# Shaping a minibinder against macrophage migration inhibitory factor

The target was macrophage migration inhibitory factor, a protein known as an inflammatory cytokine, here from a spiny-rayed fish (Acanthomorphata).

Target sequence: MPMFTVNTNVAKDAVPAAFLSEATSELAKALRKPAQYVAVQVNPDRMMVFGGKDDPCALCHLGSIGSISGSQEKYTKLLSGLLEKHLGISPDRVYISFEDMAAANVGWNNSTFG

The starting design was a helical minibinder of 87 residues: SREERIKKELKEKMREIAKKMLEKFKESGDVLELITDPFDFFMSFGLSIATAFELVDIAMDEIEEVARELGGEEEMKLLEKIEKASQ

Modelled complex:
Amino acid sequence: MPMFTVNTNVAKDAVPAAFLSEATSELAKALRKPAQYVAVQVNPDRMMVFGGKDDPCALCHLGSIGSISGSQEKYTKLLSGLLEKHLGISPDRVYISFEDMAAANVGWNNSTFG
Amino acid sequence: SREERIKKELKEKMREIAKKMLEKFKESGDVLELITDPFDFFMSFGLSIATAFELVDIAMDEIEEVARELGGEEEMKLLEKIEKASQ
């Protein structure tokens, strides 16, 4: 149940078809969760600036039940690398917020993980 | 509880489980299978998904330890893949 969200001013047509699947597999490996529990969302064409400039940028969130604490820097490098490779976004124009979620606070399949 | 008892028993057998999973990983070379196969195995005991995730973490750590102890060329290449994929 890793949840990765990207909000970006990159155009929809500039987001490669492989980005979602590659982000899914890399997050599954990094967080040690089966890929079927990983959700990745890209919201392109957003009205946003970073440092007052509209050059390519992103605001991201990664939530997971565990596997966050102590690893945020590694995930920042992994995810910034994916954003640069696939979307052409410089790492200094990306913010990623991290959330270590309680299992009881994650709903799925008409229940929670708690 | 039943779940806590099963969890304890699986943890006690984790080194044996990790050895079997390492052998399987040598055949496939796929880190995603090294996560999914143990997860499916732990779920077969009727454990919660959260408990199965926890046991996968423990299994992956044990697999890394076993690979280091064996120290062969193949094991070290596989260990590199695991370490690059995880924290």

The site on the target included a helix bearing S25, A28 and K29, the following loop of R32, K33 and P34, and a neighbouring surface formed by M1, Y37, W108 and F113. The binder faced it with helices 2, 3 and 4.

All structures and outcomes described here came from computation, and none was measured in an experiment. Each round introduced mutations into the template, meaning the best binder design up to that point, and the variant was compared with that template.

## Target R32 and its surroundings

Round 1 made M60G, and according to the prediction the variant bound far worse than the template. Binder M60, on helix 3, had rested against target R32, and without it no reliable complex emerged. Glycine removes the side chain and tends to destabilize helices, so either lost packing or a looser helix could have been responsible.

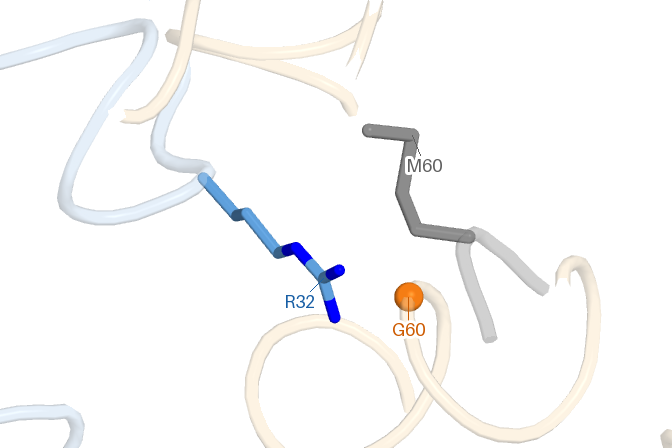
M60G beside target R32, with the variant laid onto the earlier pose; in the close-ups, old side chains are gray, new ones orange and target residues blue. Here and below, any dashes link polar atoms that lie close in one sampled model; a bond that most other predictions lack is treated as absent in the text.

Round 2 combined V31L+L32I+F53E, which was expected to come out far behind the template. On helix 2, binder V31 had touched target K29, and binder L32 had covered target S25, A28 and K29. Binder F53, on helix 3, had filled the patch of target M1, K33, P34 and Y37. The variant could not be placed convincingly. A charge in that largely nonpolar patch was a likely cost, though the mutations were not separated.

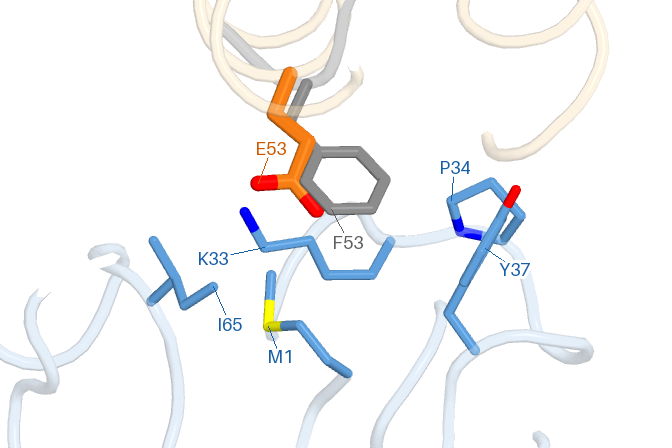
F53E laid onto the earlier pose, with target M1, K33, P34, Y37 and I65.

In round 3, swapping in S86E left predicted binding about the same. The serine on binder helix 4 had only grazed target R32 and K74, whereas glutamate formed a salt bridge with R32 and a backbone hydrogen bond to K74. Exposed charge pairs compete with water, which may explain the lack of gain. The mutation was not kept.

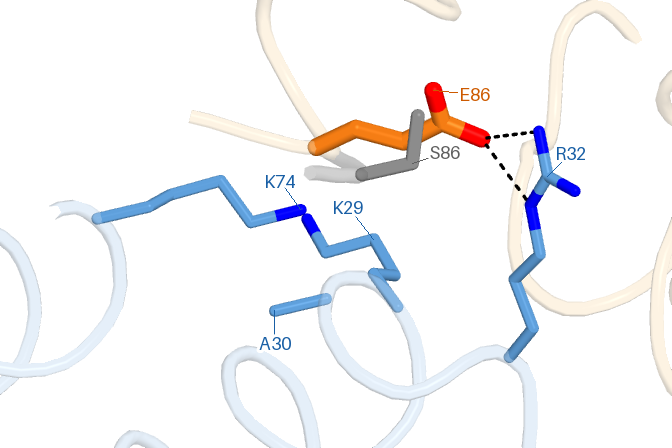
S86E with target K29, A30, R32 and K74.

In round 4, with F53N+M60Q+E64N+A85F in place, the binder was predicted to bind far worse. Polar amides replaced the nonpolar side chains at 53 and 60, binder E64 gave up the charge that had paired with target R32, and a bulky ring replaced binder A85 beside target K29. No dependable pose remained, and the damage could not be assigned to one change.

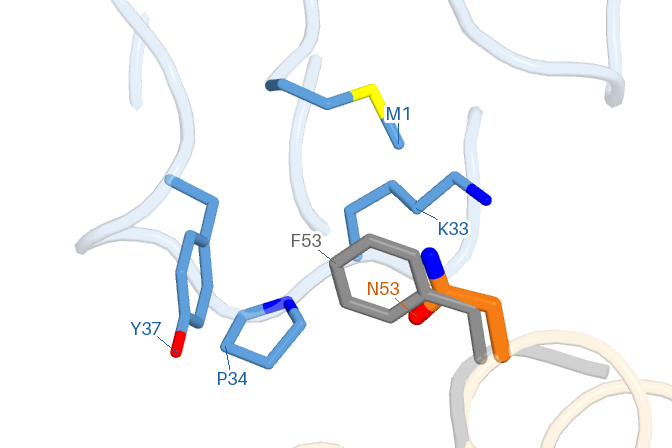
F53N laid onto the earlier pose, with target M1, K33, P34 and Y37.

Round 5 tried D57W, which was predicted to bind worse than the template. The aspartate on binder helix 3 had made a salt bridge and a backbone hydrogen bond to target R32. Tryptophan kept the hydrogen bond and lay against target L31, R32 and S67, but the added surface apparently did not repay the lost charge pair.

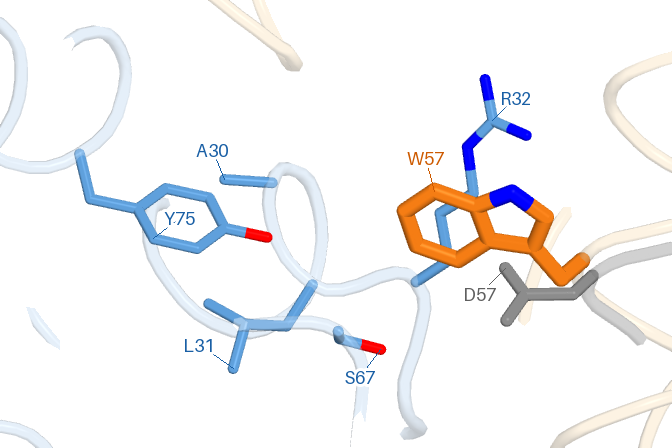
D57W with target A30, L31, R32, S67 and Y75.

Round 6 introduced I35E, which was expected to fall far behind the template. Binder I35, on helix 2, had nestled against target K29, R32, K33 and P34, and with glutamate the complex could not be modelled reliably. Those basic neighbours might seem to invite an acid, but lysine and arginine have long hydrocarbon stems, and this position probably needed nonpolar contact.

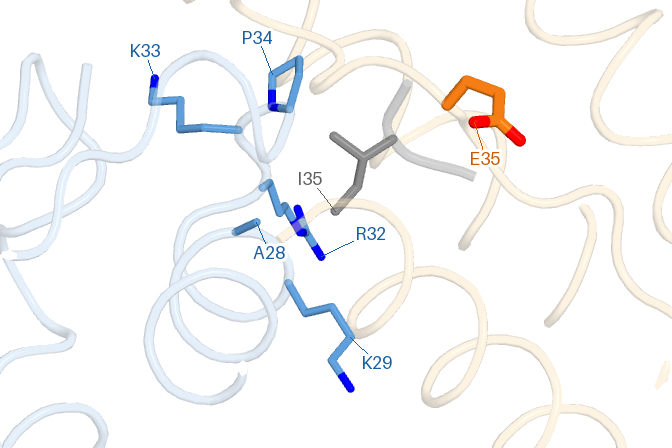
I35E laid onto the earlier pose, with target A28, K29, R32, K33 and P34.

Swapping in D57E in round 7 gave an about equally good binder in the model. The longer acid kept the salt bridge to target R32, lay along that side chain and hydrogen-bonded to target S67, while the backbone hydrogen bond disappeared. Together with D57W, this suggested that charge mattered more than exact length here. The template retained D57.

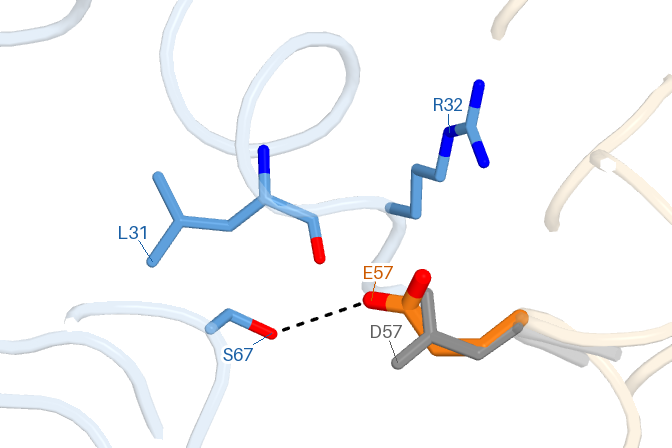
D57E with target L31, R32 and S67.

## The patch around target P34 and Y37

In round 8, with F53M+M60E+Q87S in place, predicted binding was far worse and no convincing pose was found. The mutations put a flexible chain into the target's P34 and Y37 patch, an acid in place of the methionine against target R32, and serine at the binder's terminus, which had only brushed target K74. This round alone could not distinguish their effects.

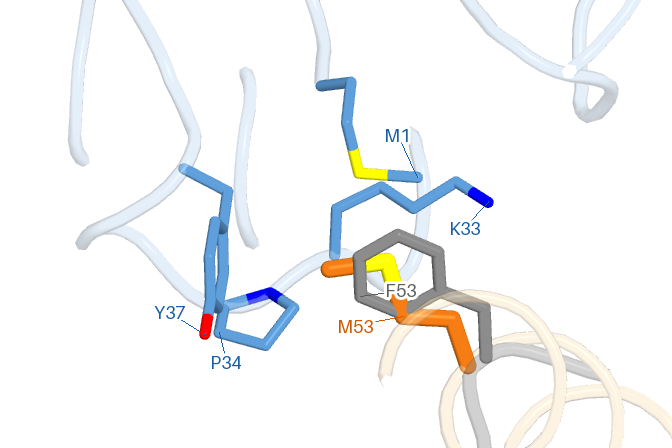
F53M with target M1, K33, P34 and Y37.

Round 9 made L32F+T36E+F39T on helix 2, and according to the prediction it bound far worse, with no reliable placement. Binder L32 became bulkier against the target helix, and binder T36, at the fringe of target P34, became charged. Binder F39 lost the ring that had covered target P34 and Y37. Both crowding and lost packing were possible causes.

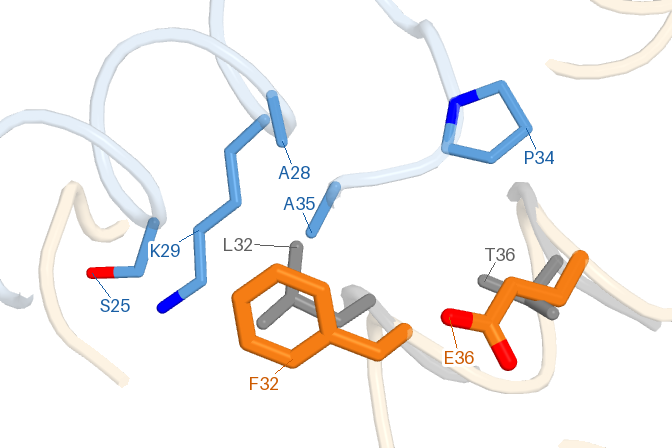
L32F and T36E with target S25, A28, K29, P34 and A35.

Round 10 combined V31Q+F53L+M60E+D61E, which was expected to finish far behind the template. Position 53 stayed nonpolar, and position 61 kept the charge that had paired with target R32. However, binder V31 and M60, which had leaned on target K29 and R32 respectively, both turned polar. That may have been why the pose became uncertain, although neither change was isolated.

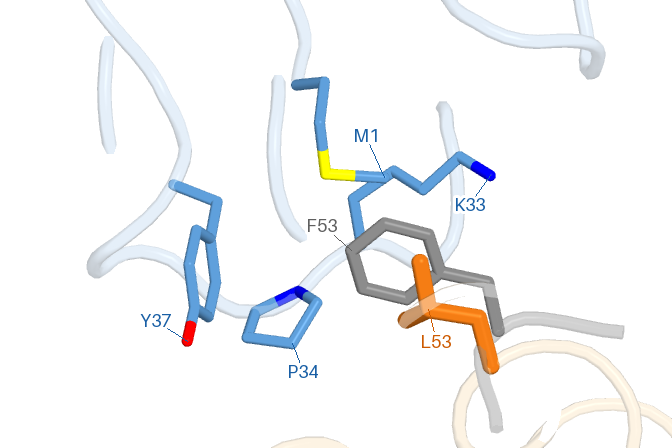
F53L with target M1, K33, P34 and Y37.

Swapping in L32I+T36I+F53Y+D61V in round 11 left a far weaker predicted binder without a trustworthy pose. Binder position 53 gained a hydroxyl in the nonpolar patch, and position 61 lost the acid facing target R32. The isoleucines, near target K29 and P34, and the valine all branch close to the backbone, which suits helices less well. Any of these could have contributed.

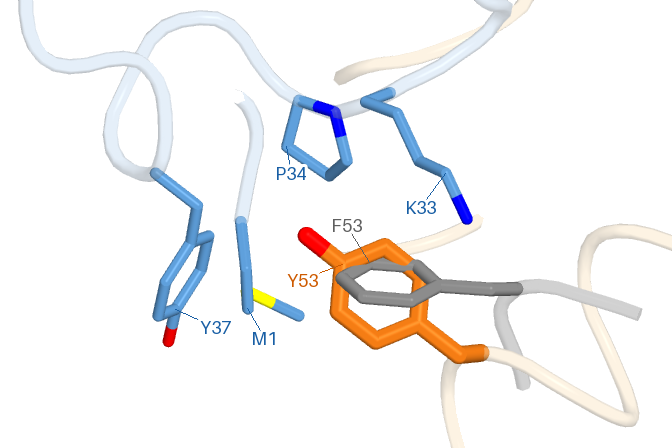
F53Y with target M1, K33, P34 and Y37.

In round 12, with F53M alone in place, the binder was predicted to bind better, and this variant became the template. Methionine reached the same target residues as phenylalanine: M1, K33, P34 and Y37. Elsewhere, binder L32 lost contact with target A28, and binder D57 lost its backbone hydrogen bond to target R32. The contacts did not explain the gain, though a flexible chain may have fitted the patch more comfortably. In hindsight, the loss in round 8 probably involved M60E or Q87S.

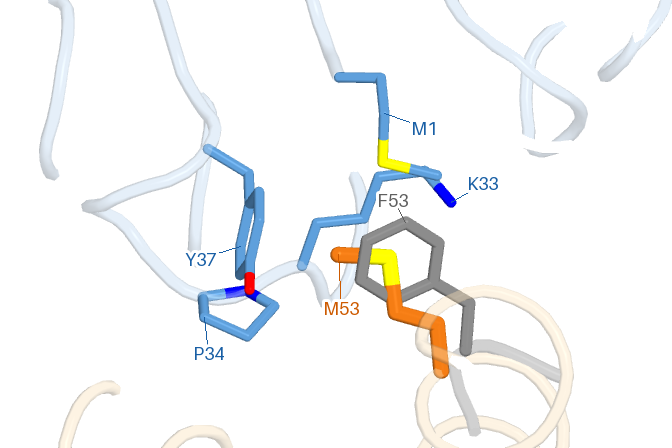
F53M with target M1, K33, P34 and Y37.

Round 13 tried I35A+F39H+E64R+S86K, which was predicted to bind far worse than the new template. Alanine shrank the binder's contact with the target loop, and histidine offered a more polar ring to target P34 and Y37. Positive charges arrived near target R32 and K74, where repulsion was conceivable. No settled complex emerged, and the causes remained entangled.

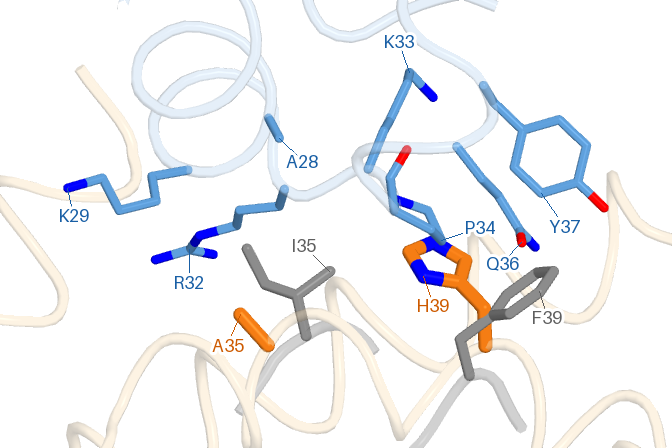
I35A and F39H laid onto the earlier pose, with target A28, K29, R32, K33, P34, Q36 and Y37.

Round 14 introduced F39S+M53Y+S86T, which was expected to trail the template by a wide margin. Binder F39 and M53 had shared target P34 and Y37, and now one was small and polar, the other large and rigid. Position 86 had hardly reached target K74, so disruption of the shared patch seemed the likelier reason that no reliable pose was found.

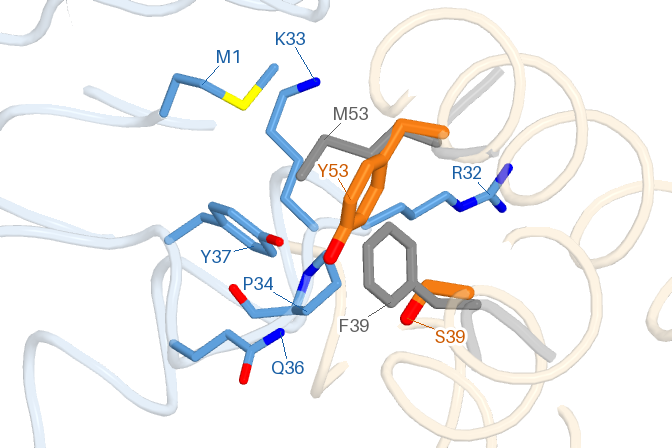
M53Y and F39S laid onto the earlier pose, with target M1, R32, K33, P34, Q36 and Y37.

## The target helix around K29 and the adjoining loop

Swapping in M21Y+T36D+A85Y in round 15 gave a stronger predicted binder, and all were carried forward. Binder A85 had touched only target K29, whereas tyrosine spread over target E26, K29 and A30 and hydrogen-bonded to E26 and K29. Binder D36 skimmed target P34 and A35, and position 21, on helix 1, made no lasting target contact before or after. A ring with a polar tip suited this partly charged surface, making Y85 the likeliest contributor, though it was not tested alone.

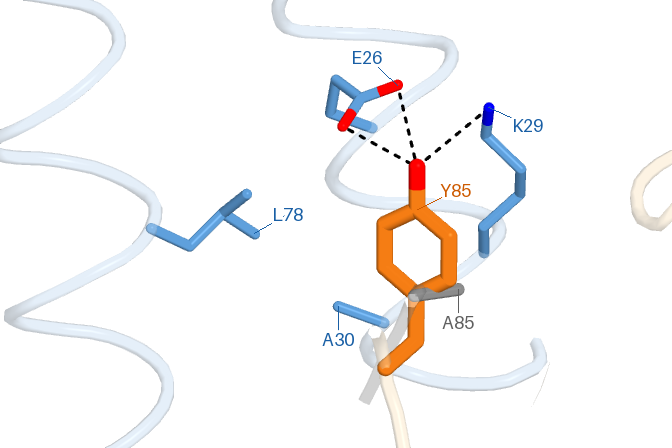
A85Y with target E26, K29, A30 and L78.

In round 16, with L32Q+V56F+E64I+I82A in place, binding was modelled as far worse and the pose became unreliable. Glutamine replaced the binder leucine lying on target S25 and K29, and position 64 lost the acid paired with target R32. Binder V56 and I82 had scarcely touched that arginine, so enlarging one and shrinking the other may instead have disturbed the binder's own packing.

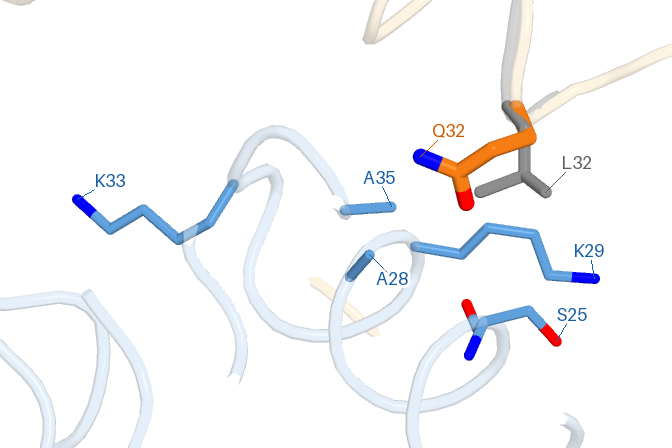
L32Q with target S25, A28, K29, K33 and A35.

Round 17 made I35H, and according to the prediction it bound far worse than the template. Isoleucine had fitted against target K29, R32, K33 and P34, while histidine kept no consistent contact with the target. As with glutamate, a polar side chain seemed poorly suited to this spot.

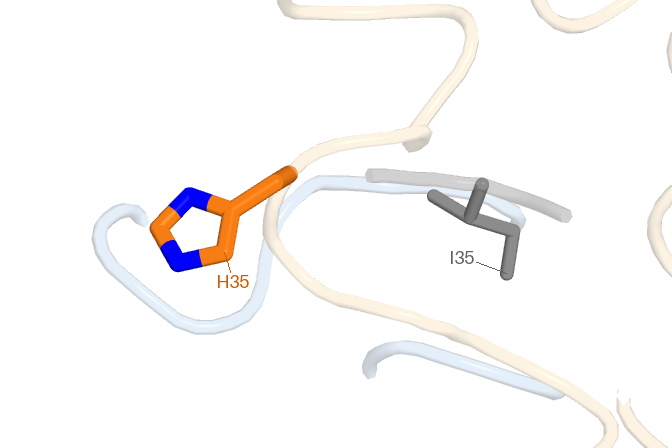
I35H, with the old binder laid onto the new pose and no target residue close enough to be drawn.

Round 18 combined R15E+I35V+E64M+S86E, which was expected to come out ahead and became the template. Binder V35 stayed against target R32 and K33 but no longer reached K29 or P34. The salt bridge to target R32 was lost at position 64, where methionine made only slight contact, and one formed at 86. Binder D36 gained a hydrogen bond to the backbone of target A35, while position 15, on helix 1, stayed out of steady contact. S86E alone had been neutral in an earlier template, and no single mutation could be credited.

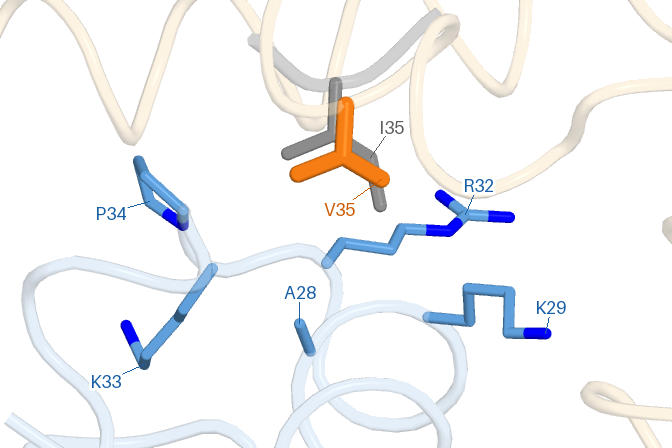
I35V with target A28, K29, R32, K33 and P34.

Swapping in Y85P in round 19 left a far weaker predicted binder, so tyrosine stayed. It had covered target E26, K29 and A30, with hydrogen bonds to E26 and K29 and a backbone hydrogen bond to target K74. Proline touched only target L78, and binder E86 lost its salt bridge to target R32. Besides removing the ring, proline probably distorted the end of helix 4.

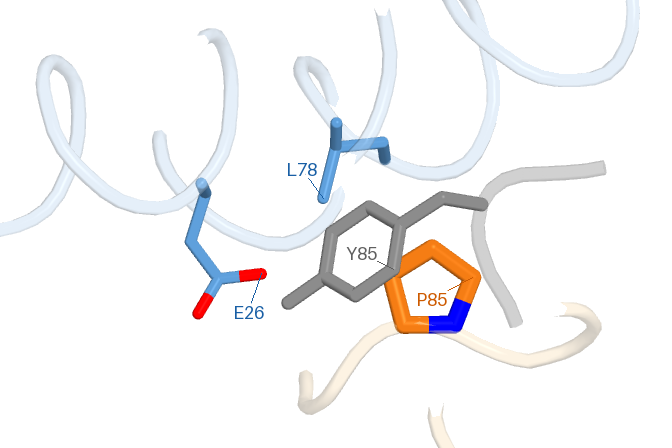
Y85P with target E26 and L78, the old binder laid onto the new pose.

## The interface as a whole

The best design came from round 18 and carried R15E+M21Y+I35V+T36D+F53M+E64M+A85Y+S86E. It was predicted to bind far better than the starting design, with a confidently modelled interface.

Final sequence: SREERIKKELKEKMEEIAKKYLEKFKESGDVLELVDDPFDFFMSFGLSIATAMELVDIAMDEIMEVARELGGEEEMKLLEKIEKYEQ

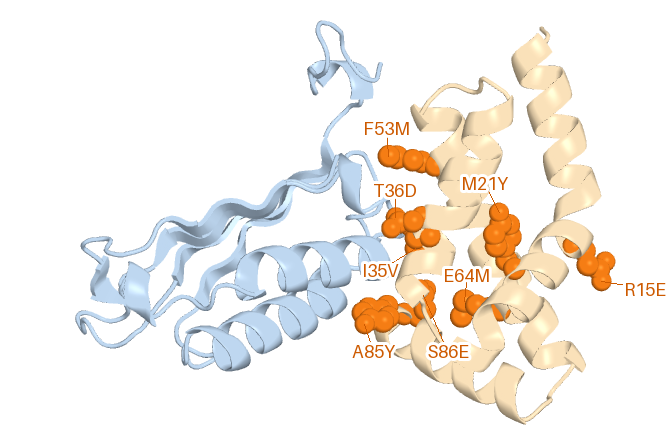
The final complex, with the target pale blue, the binder pale orange and side chains that differ from the start as orange spheres.

The predictions favored nonpolar cover over the target's M1, K33, P34 and Y37 patch. Methionine was preferred to phenylalanine at binder position 53, alongside F39. Binder I49 extended this surface to target W108 and F113 but was never varied. Position 35 favored a branched aliphatic side chain, isoleucine or valine, against the target loop, and neighbouring D36 hydrogen-bonded to the target backbone.

Around target R32, the predictions favored both charge and packing. Binder D57, D61 and E86 supplied salt bridges, and M60 lay against the arginine. Either acid served at 57, while the one at 64 was dispensable in the final combination. Along the target helix, binder V31 and L32 provided nonpolar contact with K29, and Y85 added both a ring and hydrogen bonds at target E26 and K29.

The clearest changes to avoid, in the predictions, were glutamate or histidine at binder position 35, glycine at 60, proline at 85 and, less severely, tryptophan at 57. Variants with changes at 32 or 39, or with polar residues at 53 or 60, also fared badly, but always alongside other mutations, so those warnings were less certain.